Researcher: The target is a thioesterase from Eubacteriales, with this sequence: MIQVGCKGHAALRVTTENTARAMGSGELPVLATPAVAALVEKTCWQAIAPELELGMTTVGTSLQLAHTAPTPIGMVVQCDCEVLEVTDRRVRFGFRVYDDVTEVAGGEHERYLVDAERFLKKAESKI

The starting minibinder is: QTIVERLEELAERLMAYIVTLVMAFLYYRSKGDKRNEAYYAARAEEGHRLRRELSAIIAELRAQ

Predicted complex (target, then binder):
């Protein structure tokens, strides 16, 4: 069962492949904001995955992210998250992202609990 | 690369492996294959236990 206060952690090394230049989100060879978003989602969904019954998963429904400082190639960023609220099938997380110098991002993320097979079949019904 | 970073990469590889076990579980469940469904469910649950243990060790190392 997912509980308020459940925590997660993940890390990401900045490489040539996850820079704004490489991902097309900007011109500079610094960690891309979309790569930060992906790290946040990974941190959050993996934190609660062990608490779900098999066959259940979560999907991201919203992300509020402020990316406030750059991280250059070669450095590592880390993400910490915490479950702030669980309401029905919605799970809301707070998160912070930091390198070894400063905090570089923060915000909130919401995920929705779904049956994996049913959700995928519903999405595929659009074909 | 630090030892903690290497362990975090190992935890990520373990999670990727667990995802493949969950996908196999869903596949055999959809086919009505009860034997394989149960097998992969047990493997996925074991994988989550192992990853939780590894994550706890990593957290202890970071706290030092």
């Amino acid at each position: 069962m997912i509980q308020v206060g459940c925590k997660g952690h993940a890390a990401l090394r900045v490489t040539t492949e996850n820079t704004a230049r490489a991902m097309g989100s900007g011109e500079l060879p610094v960690l891309a904001t979309p790569a930060v978003a992906a790290l946040v989602e990974k941190t959050c969904w993996q934190a609660i995955a062990p608490e779900l019954e098999l066959g259940m998963t979560t999907v991201g429904t919203s992300l509020q992210l402020a990316h406030t400082a750059p991280t250059p190639i070669g450095m590592v960023v880390q993400c910490d998250c915490e479950v702030l609220e669980v309401t029905d099938r919605r799970v809301r997380f707070g998160f912070r992202v930091y390198d070894d110098v400063t905090e570089v991002a923060g915000g909130e993320h919401e995920r929705y609990l779904v049956d994996a097979e049913r959700f995928l079949k519903k999405a595929e019904s659009k074909i | 690369q630090t030892i903690v970073e290497r362990l975090e990469e190992l935890a990520e590889r373990l999670m990727a492996y667990i995802v493949t076990l969950v996908m196999a579980f869903l596949y055999y469940r959809s086919k009505g294959d009860k034997r394989n469904e149960a097998y992969y469910a047990a493997r996925a649950e074991e994988g989550h236990r192992l990853r939780r243990e590894l994550s706890a060790i990593i957290a202890e190392l970071r706290a030092q």

Modeller: Every structure and every effect on binding here is computed, a judgement drawn from how a structure prediction model rates the interface, and none is measured.

Researcher: The first candidate is F25V. In helix 1 of the binder, Phe25 rests against the target's Leu54. What does valine do there?

Modeller: It makes a poorer predicted binder, so Phe25 stays. The variant cannot be placed on the target with confidence, which leaves its contacts unknown. Valine is also hydrophobic, but it is probably too short to cover Leu54 as the ring does.

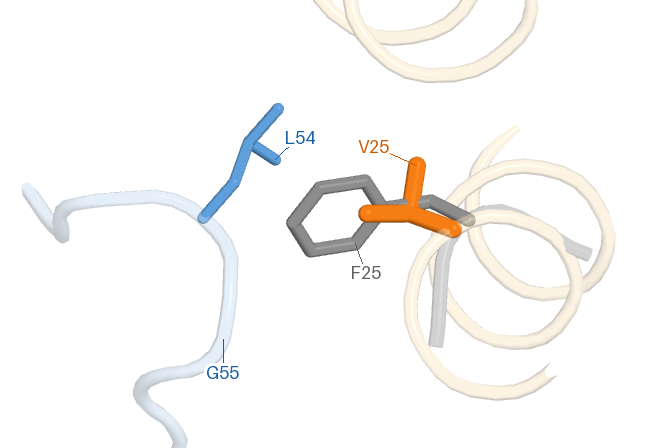
F25V laid onto the earlier design's pose, with the old side chain gray, the new one orange, and target residues Leu54 and Gly55 blue. Dashes in these pictures mark polar contacts in a single prediction; the text counts only contacts that most of the models share.

Researcher: What about R51Y, in helix 2? The binder's Arg51 lies against the target's Gln46.

Modeller: That is a far better predicted binder, and it becomes the parent sequence. Tyr51 sits on the target's Pro50, and an aromatic face against a proline ring is a plausible source of the gain. Elsewhere, binder Arg52 gains a hydrogen bond to the Pro50 backbone, and binder Arg62 a salt bridge to target Asp80. Binder Glu5 loses its salt bridge to target Arg13, and binder His48 its contact with target Ala49.

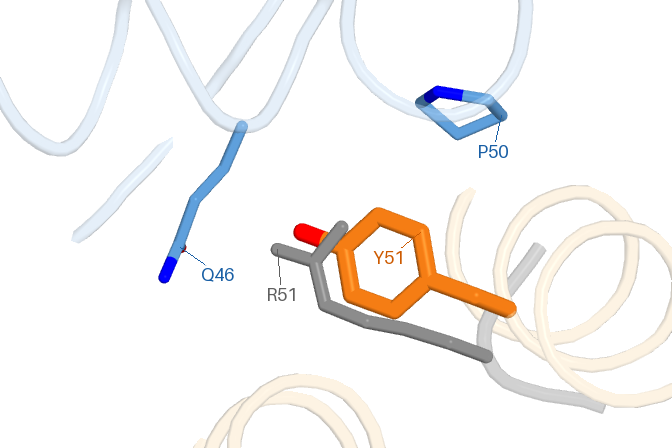
R51Y, shown with the target's Gln46 and Pro50.

Researcher: Glu12, in the binder's helix 1, forms a salt bridge with the target's Lys42. How does E12Y fare?

Modeller: The predicted binder is far poorer, and the mutation is dropped. Tyr12 still leans on Lys42, but the charge pairing is gone. This suggests that the lysine needs a negative partner more than a surface to lie against.

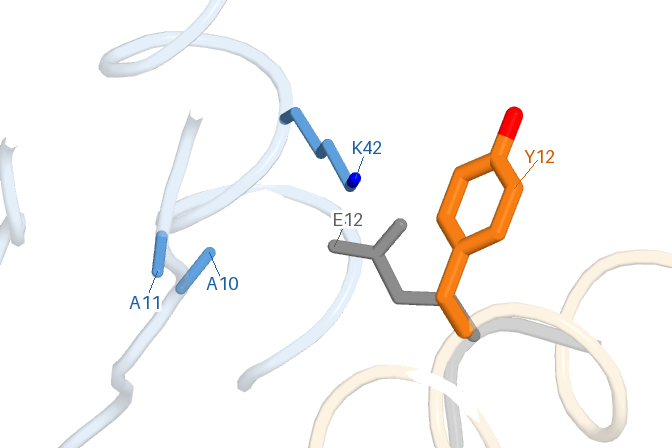
E12Y beside target residues Ala10, Ala11 and Lys42.

Researcher: R62G changes the end of helix 2. The binder's Arg62 lies against target His9, hydrogen bonds to His9 and Tyr98, and pairs with Asp80. What follows?

Modeller: A poorer predicted binder, so Arg62 is retained. Gly62 makes no lasting contact with the target. Losing the arginine's polar network is the likely cost, and glycine may also loosen the end of the helix.

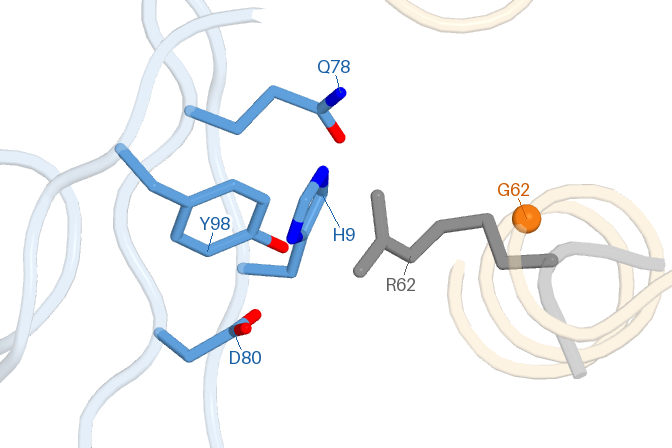
R62G with His9, Gln78, Asp80 and Tyr98 of the target.

Researcher: The binder's Ser30, in helix 1, only grazes the target's Glu117. What happens with S30R?

Modeller: Predicted binding is about the same, and the parent sequence keeps serine. Arg30 does form a salt bridge with Glu117. The pairing may only just repay the cost of shedding water and holding a flexible side chain still.

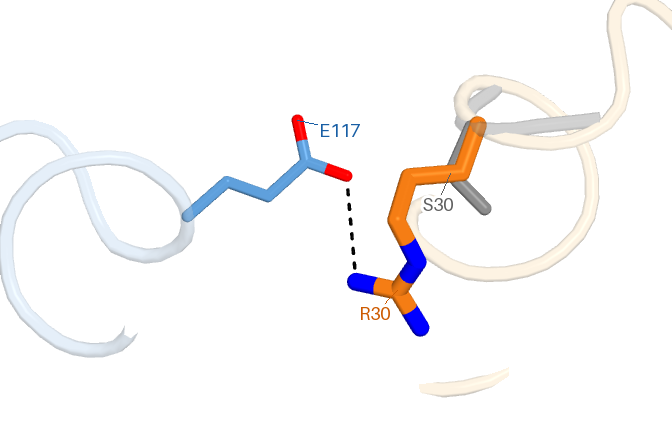
S30R and the target's Glu117.

Researcher: Its neighbour in the binder, Arg29, has a salt bridge to that same Glu117. How does R29Y compare with the parent sequence?

Modeller: It comes out as a much poorer predicted binder and is set aside. No reliable placement emerges for this candidate, so I can't say what Tyr29 touches. A neutral ring cannot replace the positive charge facing Glu117, which may account for the loss.

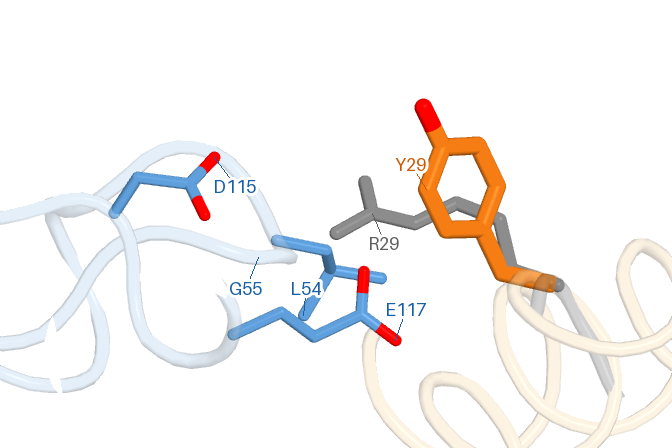
R29Y overlaid on the earlier design's pose, with target residues Leu54, Gly55, Asp115 and Glu117.

Researcher: In helix 2, the binder's Glu45 lies alongside the target's Leu54. What is the call on E45F?

Modeller: A far poorer predicted binder, so Glu45 remains. The modelled complex is too uncertain to give contacts. Phenylalanine might seem a natural partner for leucine, but there may be no room for a rigid ring at this position.

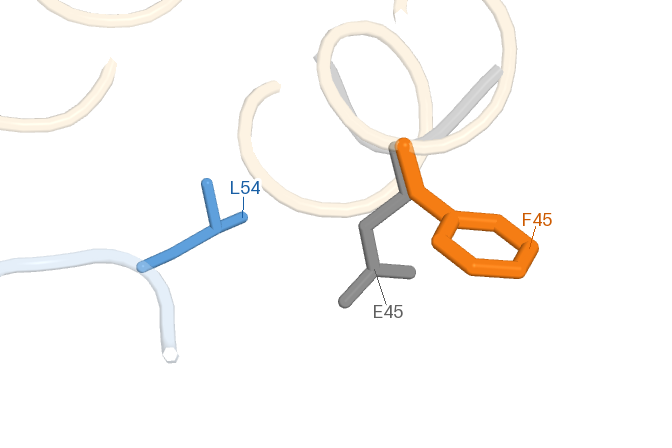
E45F placed on the earlier design's pose, next to the target's Leu54.

Researcher: Y51H returns to the helix 2 position where the binder's tyrosine sits on target Pro50. How does histidine do?

Modeller: This candidate is a much poorer predicted binder, and Tyr51 carries forward. His51 has no consistent contact with the target. Being aromatic is apparently not enough, and the larger, less polar ring of tyrosine probably covers the proline better.

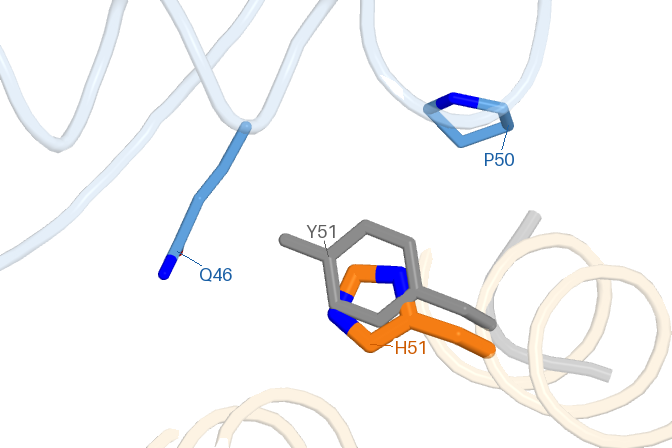
Y51H near target residues Gln46 and Pro50.

Researcher: The binder's Glu8, in helix 1, hydrogen bonds to the target's His9. What does reversing the charge with E8R do?

Modeller: It leaves predicted binding essentially unchanged, so it is not adopted. Arg8 also hydrogen bonds to His9 and lies against it as well. Since opposite charges fare alike, the sign of the charge seems to matter little here.

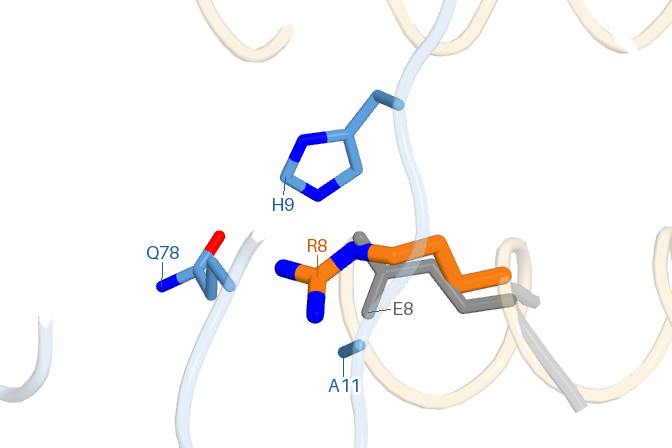
E8R with the target's His9, Ala11 and Gln78.

Researcher: And A44Y? Ala44, in the binder's helix 2, sits against the target's Leu54.

Modeller: The result is a far poorer predicted binder, and alanine stays. There is no trustworthy bound arrangement to inspect. My inference is that the small methyl group lets the helix approach Leu54 closely, whereas tyrosine would crowd it.

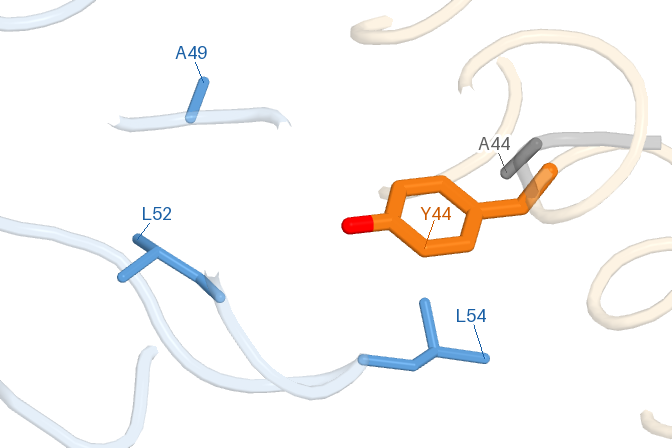
A44Y superimposed on the earlier design's pose, with target residues Ala49, Leu52 and Leu54.

Researcher: E8L is another replacement for binder Glu8 and its hydrogen bond to target His9. Where does it rank?

Modeller: It is a better predicted binder and becomes the parent sequence. Leu8 rests on His9, and binder Arg52 now also lies against target Pro50. A compact nonpolar side chain may suit the histidine ring better than a charged one. Arginine touches that ring too, but its charge is presumably costly to bury.

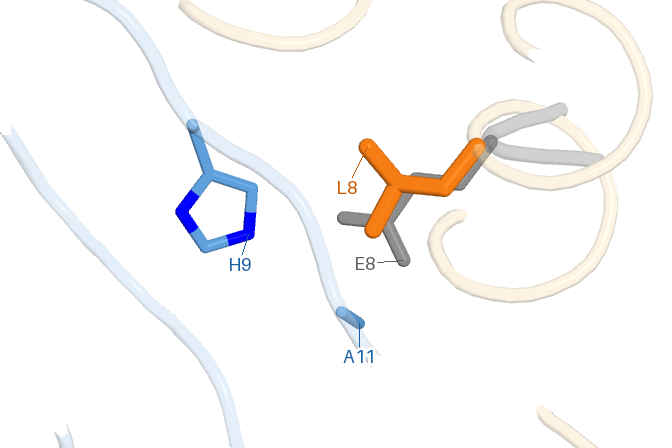
E8L alongside His9 and Ala11 of the target.

Researcher: One turn along helix 1, the binder's Ala11 has no regular contact with the target. What comes of A11R?

Modeller: A better predicted binder, so Arg11 joins the parent sequence. It donates a hydrogen bond to the backbone of the target's His9. The long side chain appears to span a gap that alanine cannot, adding a polar contact near binder Leu8.

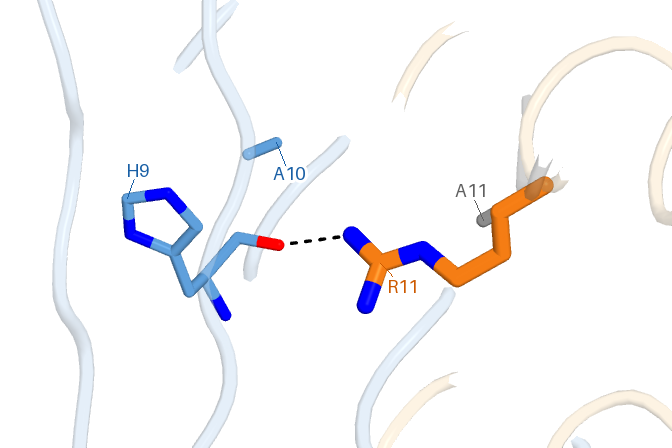
The binder mutation A11R, with target residues His9 and Ala10.

Researcher: Ala41, in the binder's helix 2, just brushes the target's Leu54. How about A41Y?

Modeller: The two are about level as predicted binders, and Ala41 is kept. Tyr41 makes fuller contact with Leu54, to no evident benefit. Binder Phe25, Ala44 and Glu45 already touch that leucine, so perhaps little is left to gain by covering it further.

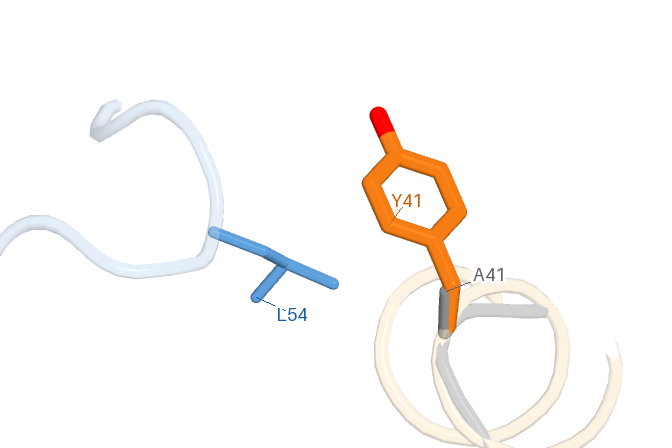
A41Y and target residue Leu54.

Researcher: With S30K, lysine replaces the binder's Ser30, which has only a glancing contact with target Glu117. What is the prediction?

Modeller: It is neither a better nor a poorer predicted binder to any clear degree, so the parent sequence stands. Lys30 itself hardly reaches Glu117. As serine, arginine and lysine all rank alike, this position seems to contribute little.

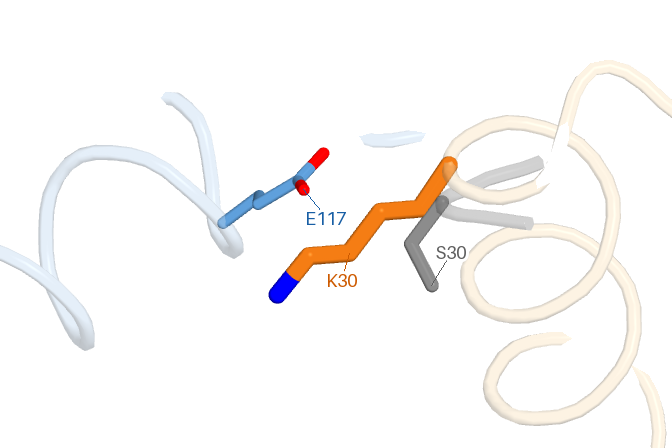
S30K beside the target's Glu117.

Researcher: In the current parent sequence, binder Glu12 both lies against target Lys42 and forms a salt bridge with it. What does shortening it with E12D do?

Modeller: That gives a better predicted binder, and the mutation is carried forward. Asp12 keeps the salt bridge without the additional packing. Together with the tyrosine result, this points to the charge as the useful feature. The shorter acid may have less flexibility to lose on pairing, though the contacts alone don't explain the gain.

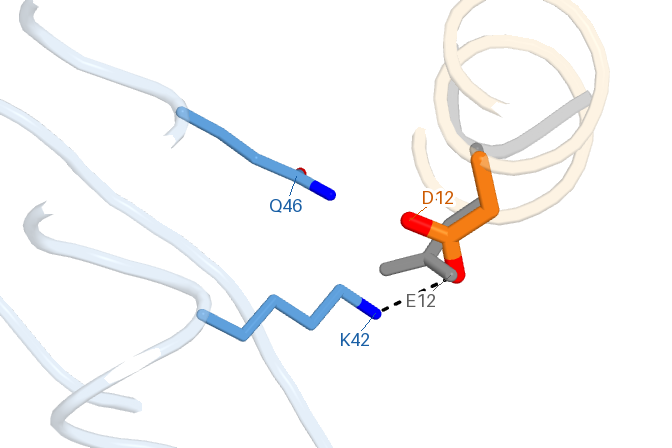
E12D with target residues Lys42 and Gln46.

Researcher: R11A restores alanine where the binder's Arg11 hydrogen bonds to the backbone of target His9. How does it fare with Asp12 present?

Modeller: The reversal is a poorer predicted binder, so Arg11 stays. Alanine again makes no steady contact with the target. The comparison agrees in both directions, which supports the idea that reaching the His9 backbone helps with either acid at binder position 12.

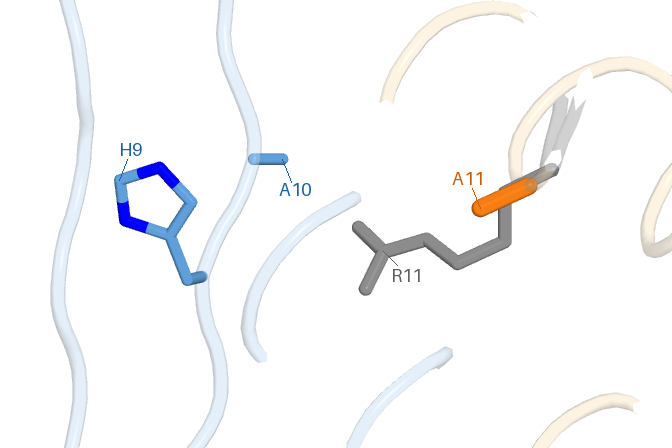
R11A near the target's His9 and Ala10.

Researcher: What about R29H, at the helix 1 position where the binder's arginine pairs with target Glu117?

Modeller: Histidine makes for a poorer predicted binder, and Arg29 is retained. His29 only skims Glu117, and binder Leu26 loses its contact with that residue too. Histidine is shorter and mostly neutral, so, as with tyrosine, the missing salt bridge is the likely cause.

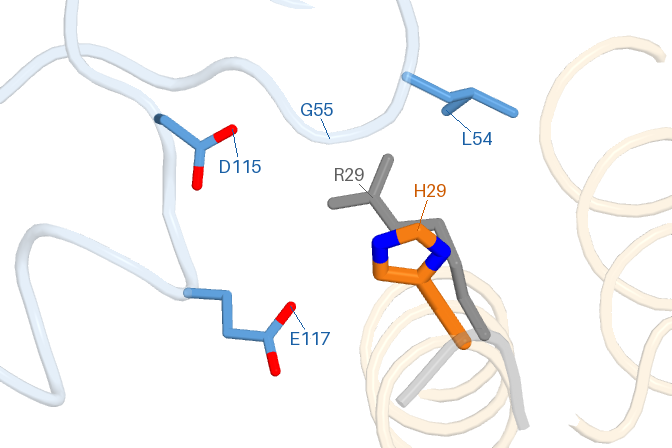
R29H with Leu54, Gly55, Asp115 and Glu117 of the target.

Researcher: Which candidate ranks highest overall?

Modeller: The one carrying E8L+A11R+E12D+R51Y. It is a far better predicted binder than the starting design, and its interface is modelled with confidence. Its sequence is: QTIVERLLELRDRLMAYIVTLVMAFLYYRSKGDKRNEAYYAARAEEGHRLYRELSAIIAELRAQ

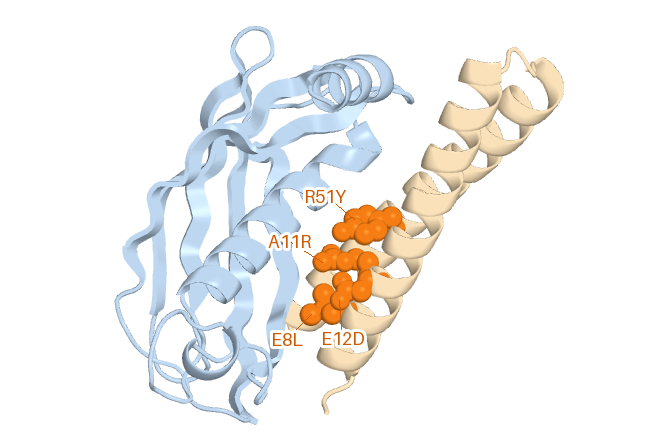
The whole final complex, with the target pale blue, the binder pale orange, and the side chains that differ from the start as orange spheres.

Researcher: So what does this target want from a binder?

Modeller: The predictions favor tyrosine at binder position 51, the mutation with the largest gain. In the final model it covers target Pro50 and hydrogen bonds to target Gln46. Around the target's His9, they favor a nonpolar leucine at binder position 8, an arginine at 11 to reach the backbone, and an arginine at 62 that also engages target Asp80 and Tyr98. They favor complementary charges too: an acid at binder position 12, preferably aspartate, for target Lys42, and arginine at 29 for target Glu117. At the target's Leu54, the preferred binder residues are a large Phe25, a small Ala44 and a flexible Glu45.

The final model also has binder Glu5 pairing with target Arg13 again, Met15 on target Trp45 and Gln46, Leu26 on target Glu117, His48 on target Pro50, and Arg52 engaging target Pro50 and Glu51. No candidate varies those positions, so their importance is untested.

The predictions argue against bulky rings at binder positions 44 and 45, against shrinking the side chains at 11, 25, 51 or 62, and against trading the charges at 12 and 29 for neutral rings. An extra salt bridge from position 30 or more packing from 41 leaves predicted binding about where it is, so a new contact alone is not enough reason to keep a mutation.